# Reshaping a nanobody against a TfoX N-terminal domain

The target is a TfoX N-terminal domain-containing protein from Limisphaerales.

Target sequence: MADGSFSQFVREQLDGLPGIAFRRMFGGEGLYLGETFFGILHRGRLYFKTDAASRPDYEAAGMGPFQPNARQCLPAYREVPAAVLEDAAQLSTWAMRAAQCHPQSKAKRSARRRPRR

Starting nanobody, numbered sequentially along the chain: QVQLVESGGGLVQVGGSLRLSCVVSGSVPNLDLMGWYRQAPGKRREMVADILSESFIDYAGSVKGRFTISRDNAKKTSYLQMNNVKPEDTGVYYCRLNNRPAYWGQGTQVTVSS

Co-folded model of the target and the binder:
Amino acid sequence: MADGSFSQFVREQLDGLPGIAFRRMFGGEGLYLGETFFGILHRGRLYFKTDAASRPDYEAAGMGPFQPNARQCLPAYREVPAAVLEDAAQLSTWAMRAAQCHPQSKAKRSARRRPRR
Amino acid sequence: QVQLVESGGGLVQVGGSLRLSCVVSGSVPNLDLMGWYRQAPGKRREMVADILSESFIDYAGSVKGRFTISRDNAKKTSYLQMNNVKPEDTGVYYCRLNNRPAYWGQGTQVTVSS
């Protein structure tokens, strides 16, 4: 419950991020930067796309994978920690990082992504 | 290089059915958000359906109950089953894969005739 209040809070926290868009989808909202889908608002929780470089920060904060129902787990999407959520500048930084990620279901795919040179 | 190839378009009578397929080829990460979009002449491209997982699906209101999106990750393929088609469904249908950048197919024409 309170999905509307939580959605409004997230919108306010990300208001300064150029190109941010929220689109109703999946019974909640999908988050976009430009054309890039990077996040999910679902049942009062916020999840961002991760990759091998970003996922350890989520794990260090104890954040688990997105499980939209008992049968599905989307481990490339991780819940955003409360400390990040409550700091608009940090949230925007994590959102921009998520928008540059490709979803990775396995570590071997993350190893194929090369750093920029 | 990553390519999205749509197939299955063509002429279909009002009230009929058509199935579109989109095959992803080339080296690509695990498939994530896939979608179907369409564009009628003189109109903007619009979302038709999005699928993140087998059970995590959304549809445009104009097609809900008539179209079904699905995917087969082993075949790197998404499908759009179009049932009870209407004249306003006429257009070019594009497959999309949400990566950076987004990948688009070249489109397949669907024409609904009376």

All structures and binding changes here are computer predictions, not measurements.

## CDR2 and the target surface around F26 and Q72

The first trial makes two CDR2 replacements, S55Y and I57F, in the starting nanobody, which is the template until something beats it. S55 rests against target Q72, and I57 only grazes target F26. Computationally, the variant binds far less favorably than the template. It has no reliable placement on the target, so new contacts can't be read. Two added aromatic rings may be too much bulk for this loop.

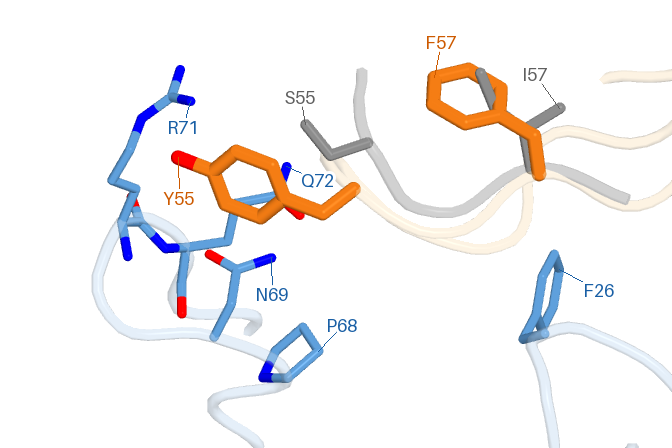
S55Y and I57F, overlaid on the template's pose near target F26, N69 and Q72, with old side chains gray, new ones orange and target residues blue. Each close-up shows one of several predicted models, with close polar atoms joined by dashes; the discussion ignores those that don't recur across predictions.

Next come D50E and S55R. Binder D50 forms a salt bridge with target R23 and touches M25, while S55 sits by target Q72. With both replacements in place, predicted binding is much weaker, and again the pose is uncertain. Glutamate keeps the charge, so either its extra length or the big arginine could be the problem.

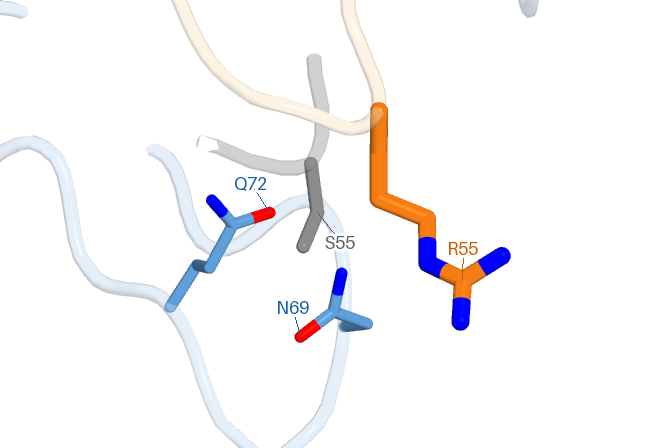
S55R beside target N69 and Q72.

The third trial pairs V28I in CDR1 with S53R in CDR2. V28 has no lasting contact with the target, whereas S53 hydrogen bonds to target Q72. The pair is predicted to strongly disfavor binding, and the model can't settle on a complex. S53R is the likelier cause, since it swaps a short hydrogen-bonding group at the interface for a long, charged one, but it isn't tested alone.

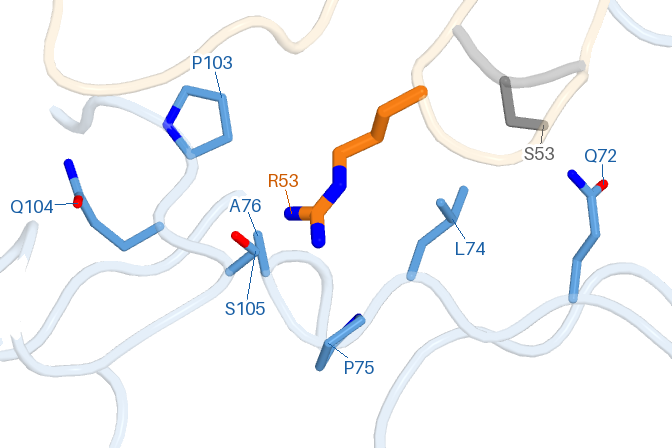
S53R, overlaid on the template's pose near target Q72, L74 and P75.

D50R and F56Y follow. D50 is the partner of target R23, and binder F56 lies against target F26, H42, F66 and P68. This variant's predicted affinity is far lower, with no trustworthy pose. An arginine facing R23 would turn attraction into repulsion, and the tyrosine hydroxyl may also suit a largely hydrophobic patch poorly. The starting nanobody is still the template.

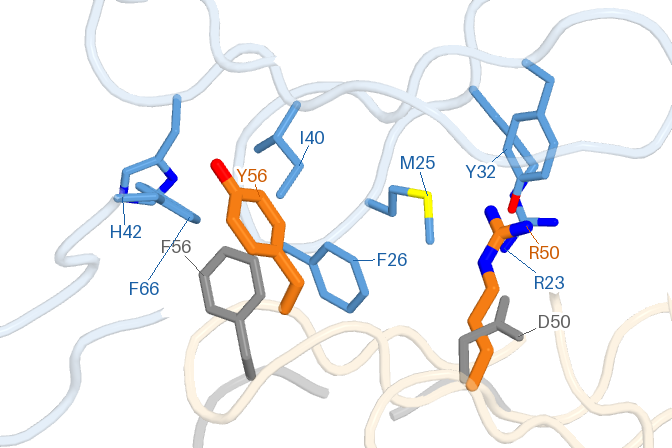
D50R and F56Y, overlaid on the template's pose near target R23, M25, F26, H42 and F66.

## The loops facing target P103, Q104 and F66

This trial combines P29Y and N30S in CDR1 with R100S in CDR3. P29 brushes target P103 and Q104, and N30 brushes P103. Binder R100 hydrogen bonds to the backbone of target A99 and Q100 and lies along both and C101. Computationally, the triple variant binds more favorably and becomes the template.

Y29 still makes only glancing contact, but S30 settles against target P103. S100 keeps the bond to the A99 backbone, and binder N99 gains a backbone hydrogen bond to target T36. Removing the long arginine may let CDR3 sit better, though the credit can't be divided among the three replacements.

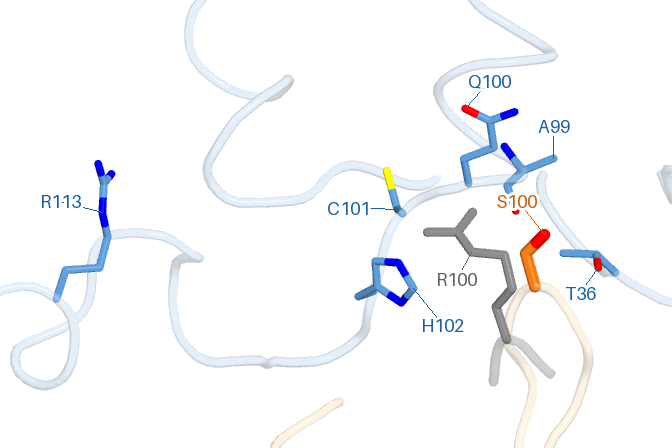
R100S near target T36, A99, Q100 and C101.

Now S30N restores the original asparagine, together with F56L. S30 touches target P103, and F56 covers target F26, H42, F66 and P68. With these in place, predicted binding is stronger, so this is the new template.

N30 just skims target Q104. L56 keeps F26, F66 and P68 but lets go of H42, and binder S53 gains contact with target L74. The patch evidently doesn't require an aromatic ring, and a smaller hydrophobic side chain may let CDR2 nestle closer. The serine at 30 also looks dispensable.

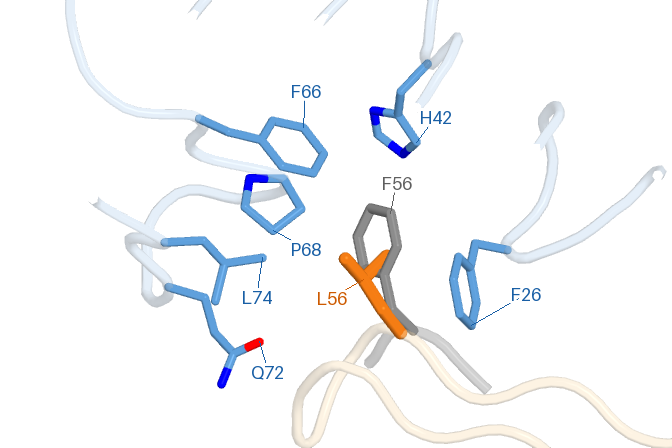
F56L among target F26, H42, F66 and P68.

Y29R comes next, with S53G. In this template Y29 leans on target Q104, and S53 bonds to target Q72 while touching L74. The replacements are predicted to disfavor binding and are dropped. R29 finds no steady partner, and G53 hardly reaches Q72 or L74. A new backbone hydrogen bond between binder E54 and target Q72 apparently doesn't make up for the lost side-chain contacts.

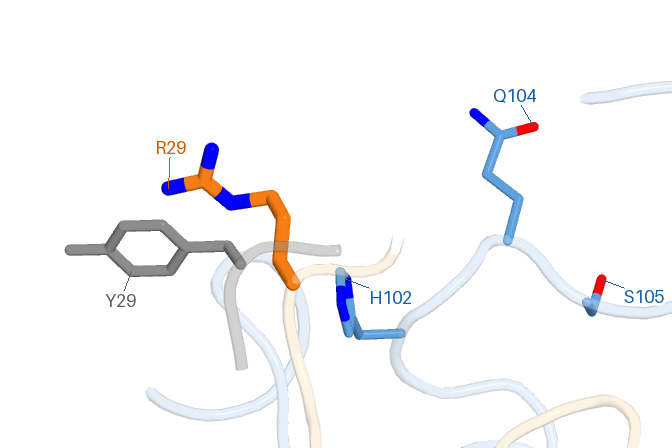
Y29R near target H102, Q104 and S105.

Y29R is tried again, this time with S27R. S27 is at the edge of contact with target K108, and Y29 rests on Q104. Predicted affinity is lower than the template's. R27 only grazes target Q104, and R29 only grazes P103. The target's tail is rich in lysine and arginine, so added positive charge may be unwelcome. Both Y29R variants also give up the tyrosine's contact with Q104.

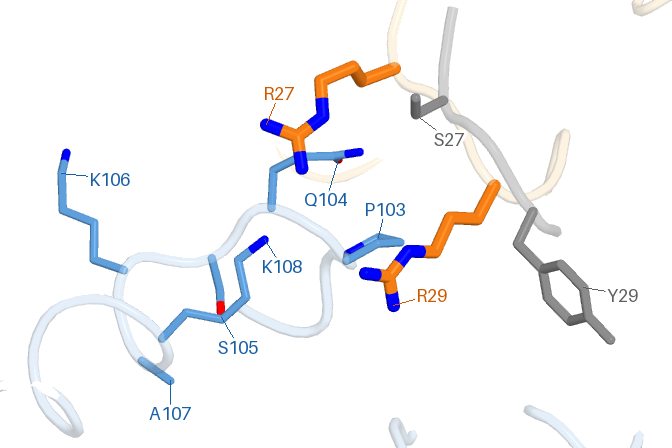
S27R and Y29R beside the target stretch from P103 to K108.

## The contacts at target K49 and E35

The next trial makes D32P, S55K and L56A. Binder D32 forms a salt bridge with target K49 and a hydrogen bond with Y77, lying against both. S55 bonds to target N69 and touches Q72, and L56 covers the target's F26, F66 and P68. Computationally, the variant binds far less favorably, and no dependable pose emerges. Any of the three could be responsible: proline removes the acid, lysine replaces a compact polar group, and alanine is probably too short for the hydrophobic patch.

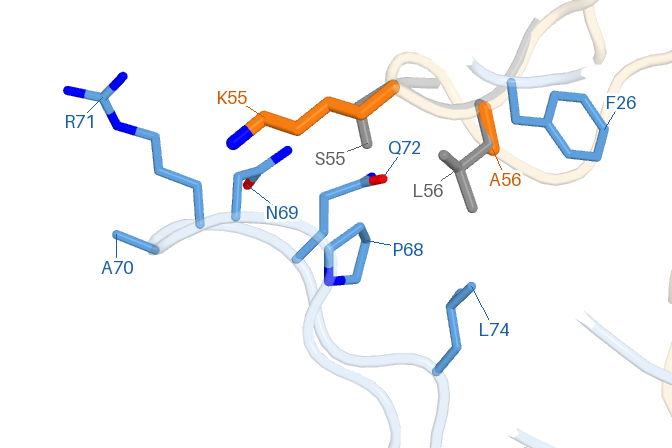
S55K and L56A, overlaid on the template's pose near target F26, P68, N69 and Q72.

R96K and S100Y both lie in CDR3. R96 hydrogen bonds to the backbone of target E35, and S100 to that of target A99. With the pair in place, predicted binding is stronger, and both are carried into the template.

K96 keeps its backbone bond and also presses against E35, while binder framework residue W104 now touches and hydrogen bonds to E35. Y100 trades its predecessor's hydrogen bond for contact across target T36, A99 and Q100. Binder D32 loses its close packing with target Y77, and binder N99 loses target P103. The broad ring and the closer fit around E35 plausibly outweigh those losses, though neither replacement is isolated.

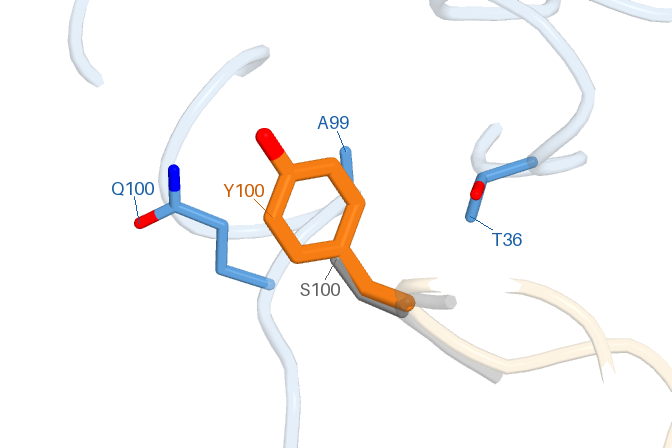
S100Y against target T36, A99 and Q100.

D32Y and P101K are next. D32 still holds target K49 and Y77 through its salt bridge and hydrogen bond, and binder P101 only brushes target T36. These replacements are predicted to strongly disfavor binding.

The new tyrosine touches target K49, A76, Y77 and C101 and bonds to the T50 backbone, but the salt bridge is gone. K101 remains peripheral. CDR3 rearranges its contacts: N98 picks up target E35 and T36, N99 switches its backbone bond from T36 to K49, and K96 loses E35. Wider contact seems a poor substitute for well-matched charged partners.

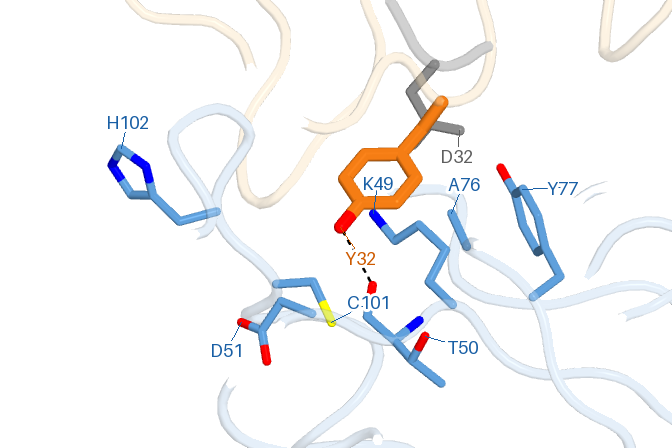
D32Y near target K49, T50, A76, Y77 and C101.

The following trial combines I57Y and K96D. I57 is marginal to target F26, while K96 lies against target E35 and bonds to its backbone. Predicted affinity is far lower, and the binder's position becomes uncertain. An aspartate next to E35 should be repelled, although the other variant with an aromatic residue at 57 also fares badly, so the tyrosine may contribute.

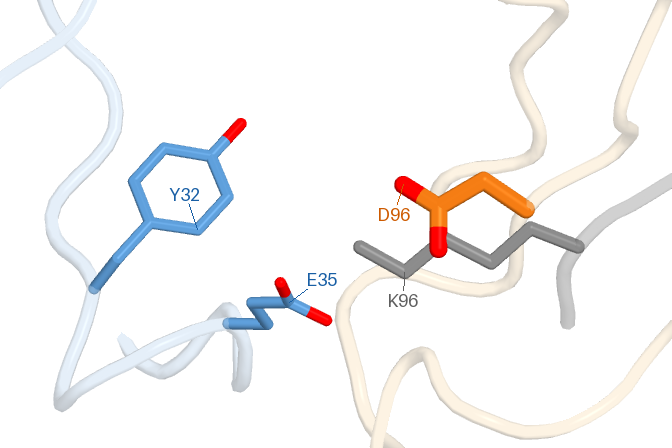
K96D near target Y32 and E35.

## Around target L74 and A99

L52A and S55L return to CDR2. L52 sits among target F26, F37, L74 and Y77, and S55 now hydrogen bonds to both N69 and Q72 of the target. Computationally, this variant binds far less favorably than the template.

A52 reaches only F26. L55 touches target R71 and Q72 but can't form the serine's hydrogen bonds, and binder L56 exchanges target F66 for L74. The likely cost is an underfilled hydrophobic cluster plus lost polar contacts.

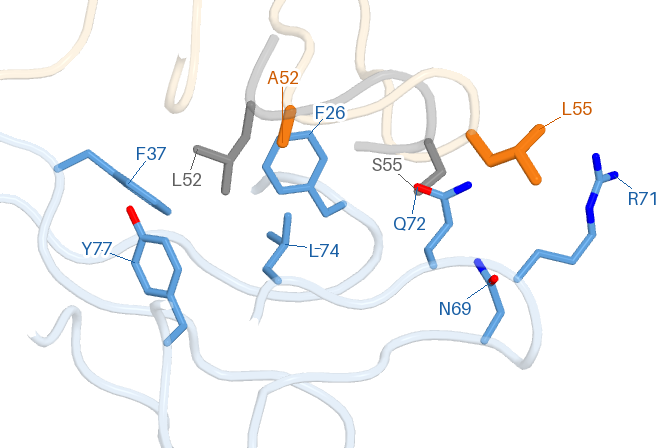
L52A and S55L near target F26, F37, N69, Q72, L74 and Y77.

Then come S53T and Y100N. S53 bonds to target Q72, and Y100 spans target T36, A99 and Q100. With these in place, predicted binding is much weaker.

T53 keeps the Q72 bond and adds packing with Q72 and L74, so its own contacts don't explain the drop. N100 bonds to target A99 and H102 instead of covering the ring's surface. Binder N98 and N99 lose their bonds to target F37 and T36, and L52 loses F37, although N98 gains K49 and D32 regains packing with Y77. A loosened hold on the T36–F37 strand may be to blame.

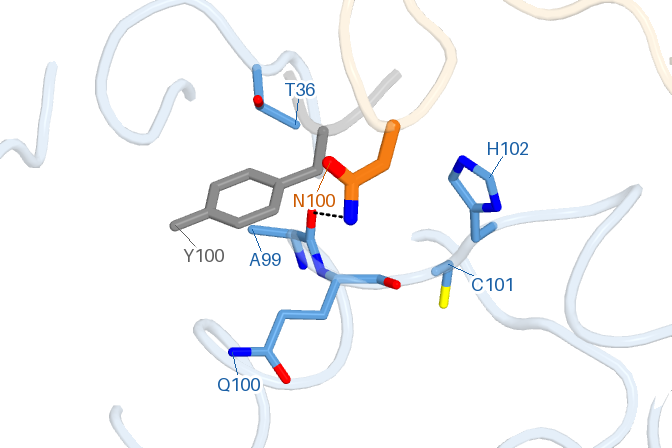
Y100N near target T36, A99, Q100 and H102.

S53R, S55E and Y100R are tried together. The two serines hydrogen bond to target Q72, S55 also to N69, and Y100 covers target T36, A99 and Q100. The combination is predicted to strongly disfavor binding.

The nanobody shifts on the target. R53 touches L74 without bonding to Q72, E55 has only a backbone bond to Q72, and R100 engages just Q100. Binder K96 loses target E35, and N99 loses T36. Three long, charged side chains probably can't be accommodated in the template's orientation.

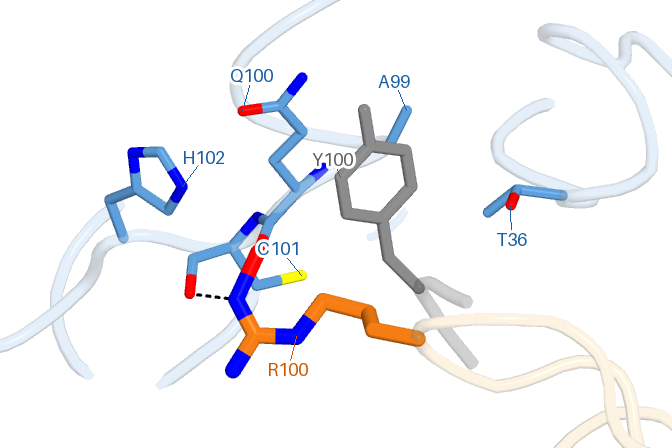
Y100R near target T36, A99, Q100 and C101.

L33F, S53K and Y100F make up the next variant. Binder L33 lies against target M25, F26 and F37, S53 bonds to Q72, and Y100 rests on T36, A99 and Q100. Predicted affinity is far lower, so the template stays.

Both phenylalanines keep their predecessors' neighbors. K53, however, touches target L74 instead of bonding to Q72, and binder D32 loses its salt bridge with target K49. Those polar losses are the most visible explanation, though crowding by F33 or the missing hydroxyl at 100 could matter too.

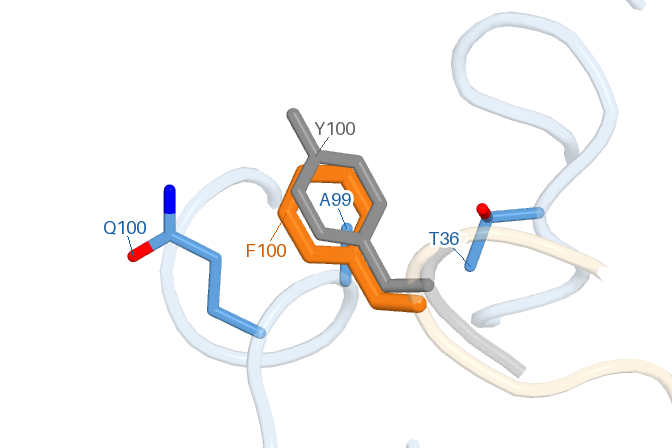
Y100F against target T36, A99 and Q100.

## The interface as a whole

The best design is the template produced by R96K and S100Y. It differs from the start by P29Y, F56L, R96K and R100Y, and is predicted to bind far better, with a confidently modelled interface.

Final sequence: QVQLVESGGGLVQVGGSLRLSCVVSGSVYNLDLMGWYRQAPGKRREMVADILSESLIDYAGSVKGRFTISRDNAKKTSYLQMNNVKPEDTGVYYCKLNNYPAYWGQGTQVTVSS

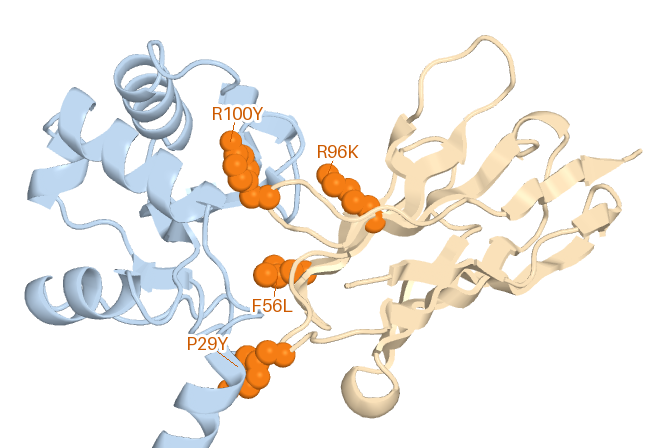
The whole final complex, with the target pale blue, the binder pale orange and side chains that differ from the start as orange spheres.

Since every trial changes several residues, preferences at single positions are inferences. The predictions favor a hydrophobic center, with binder L33, L52 and L56 gathered around target F26 and reaching F37, L74 and F66. Leucine suits all three positions, and variants with alanine at 52 or 56 do badly.

Around that center, they favor matched charges: binder D32 at target K49, D50 at R23 (which framework Y37 also hydrogen bonds), and K96 with W104 at E35. Small serines at 53 and 55 suit target Q72 and N69. In CDR3, N98 and N99 hold the target's T36–F37 strand and tyrosine at 100 covers T36, A99 and Q100, while Y29 in CDR1 rests on target Q104.

The predictions argue against reversing the charge at 50 or 96, removing the acid at 32, putting large or charged side chains at 53 and 55, placing aromatics at 57, and adding arginines to CDR1 beside the target's basic tail.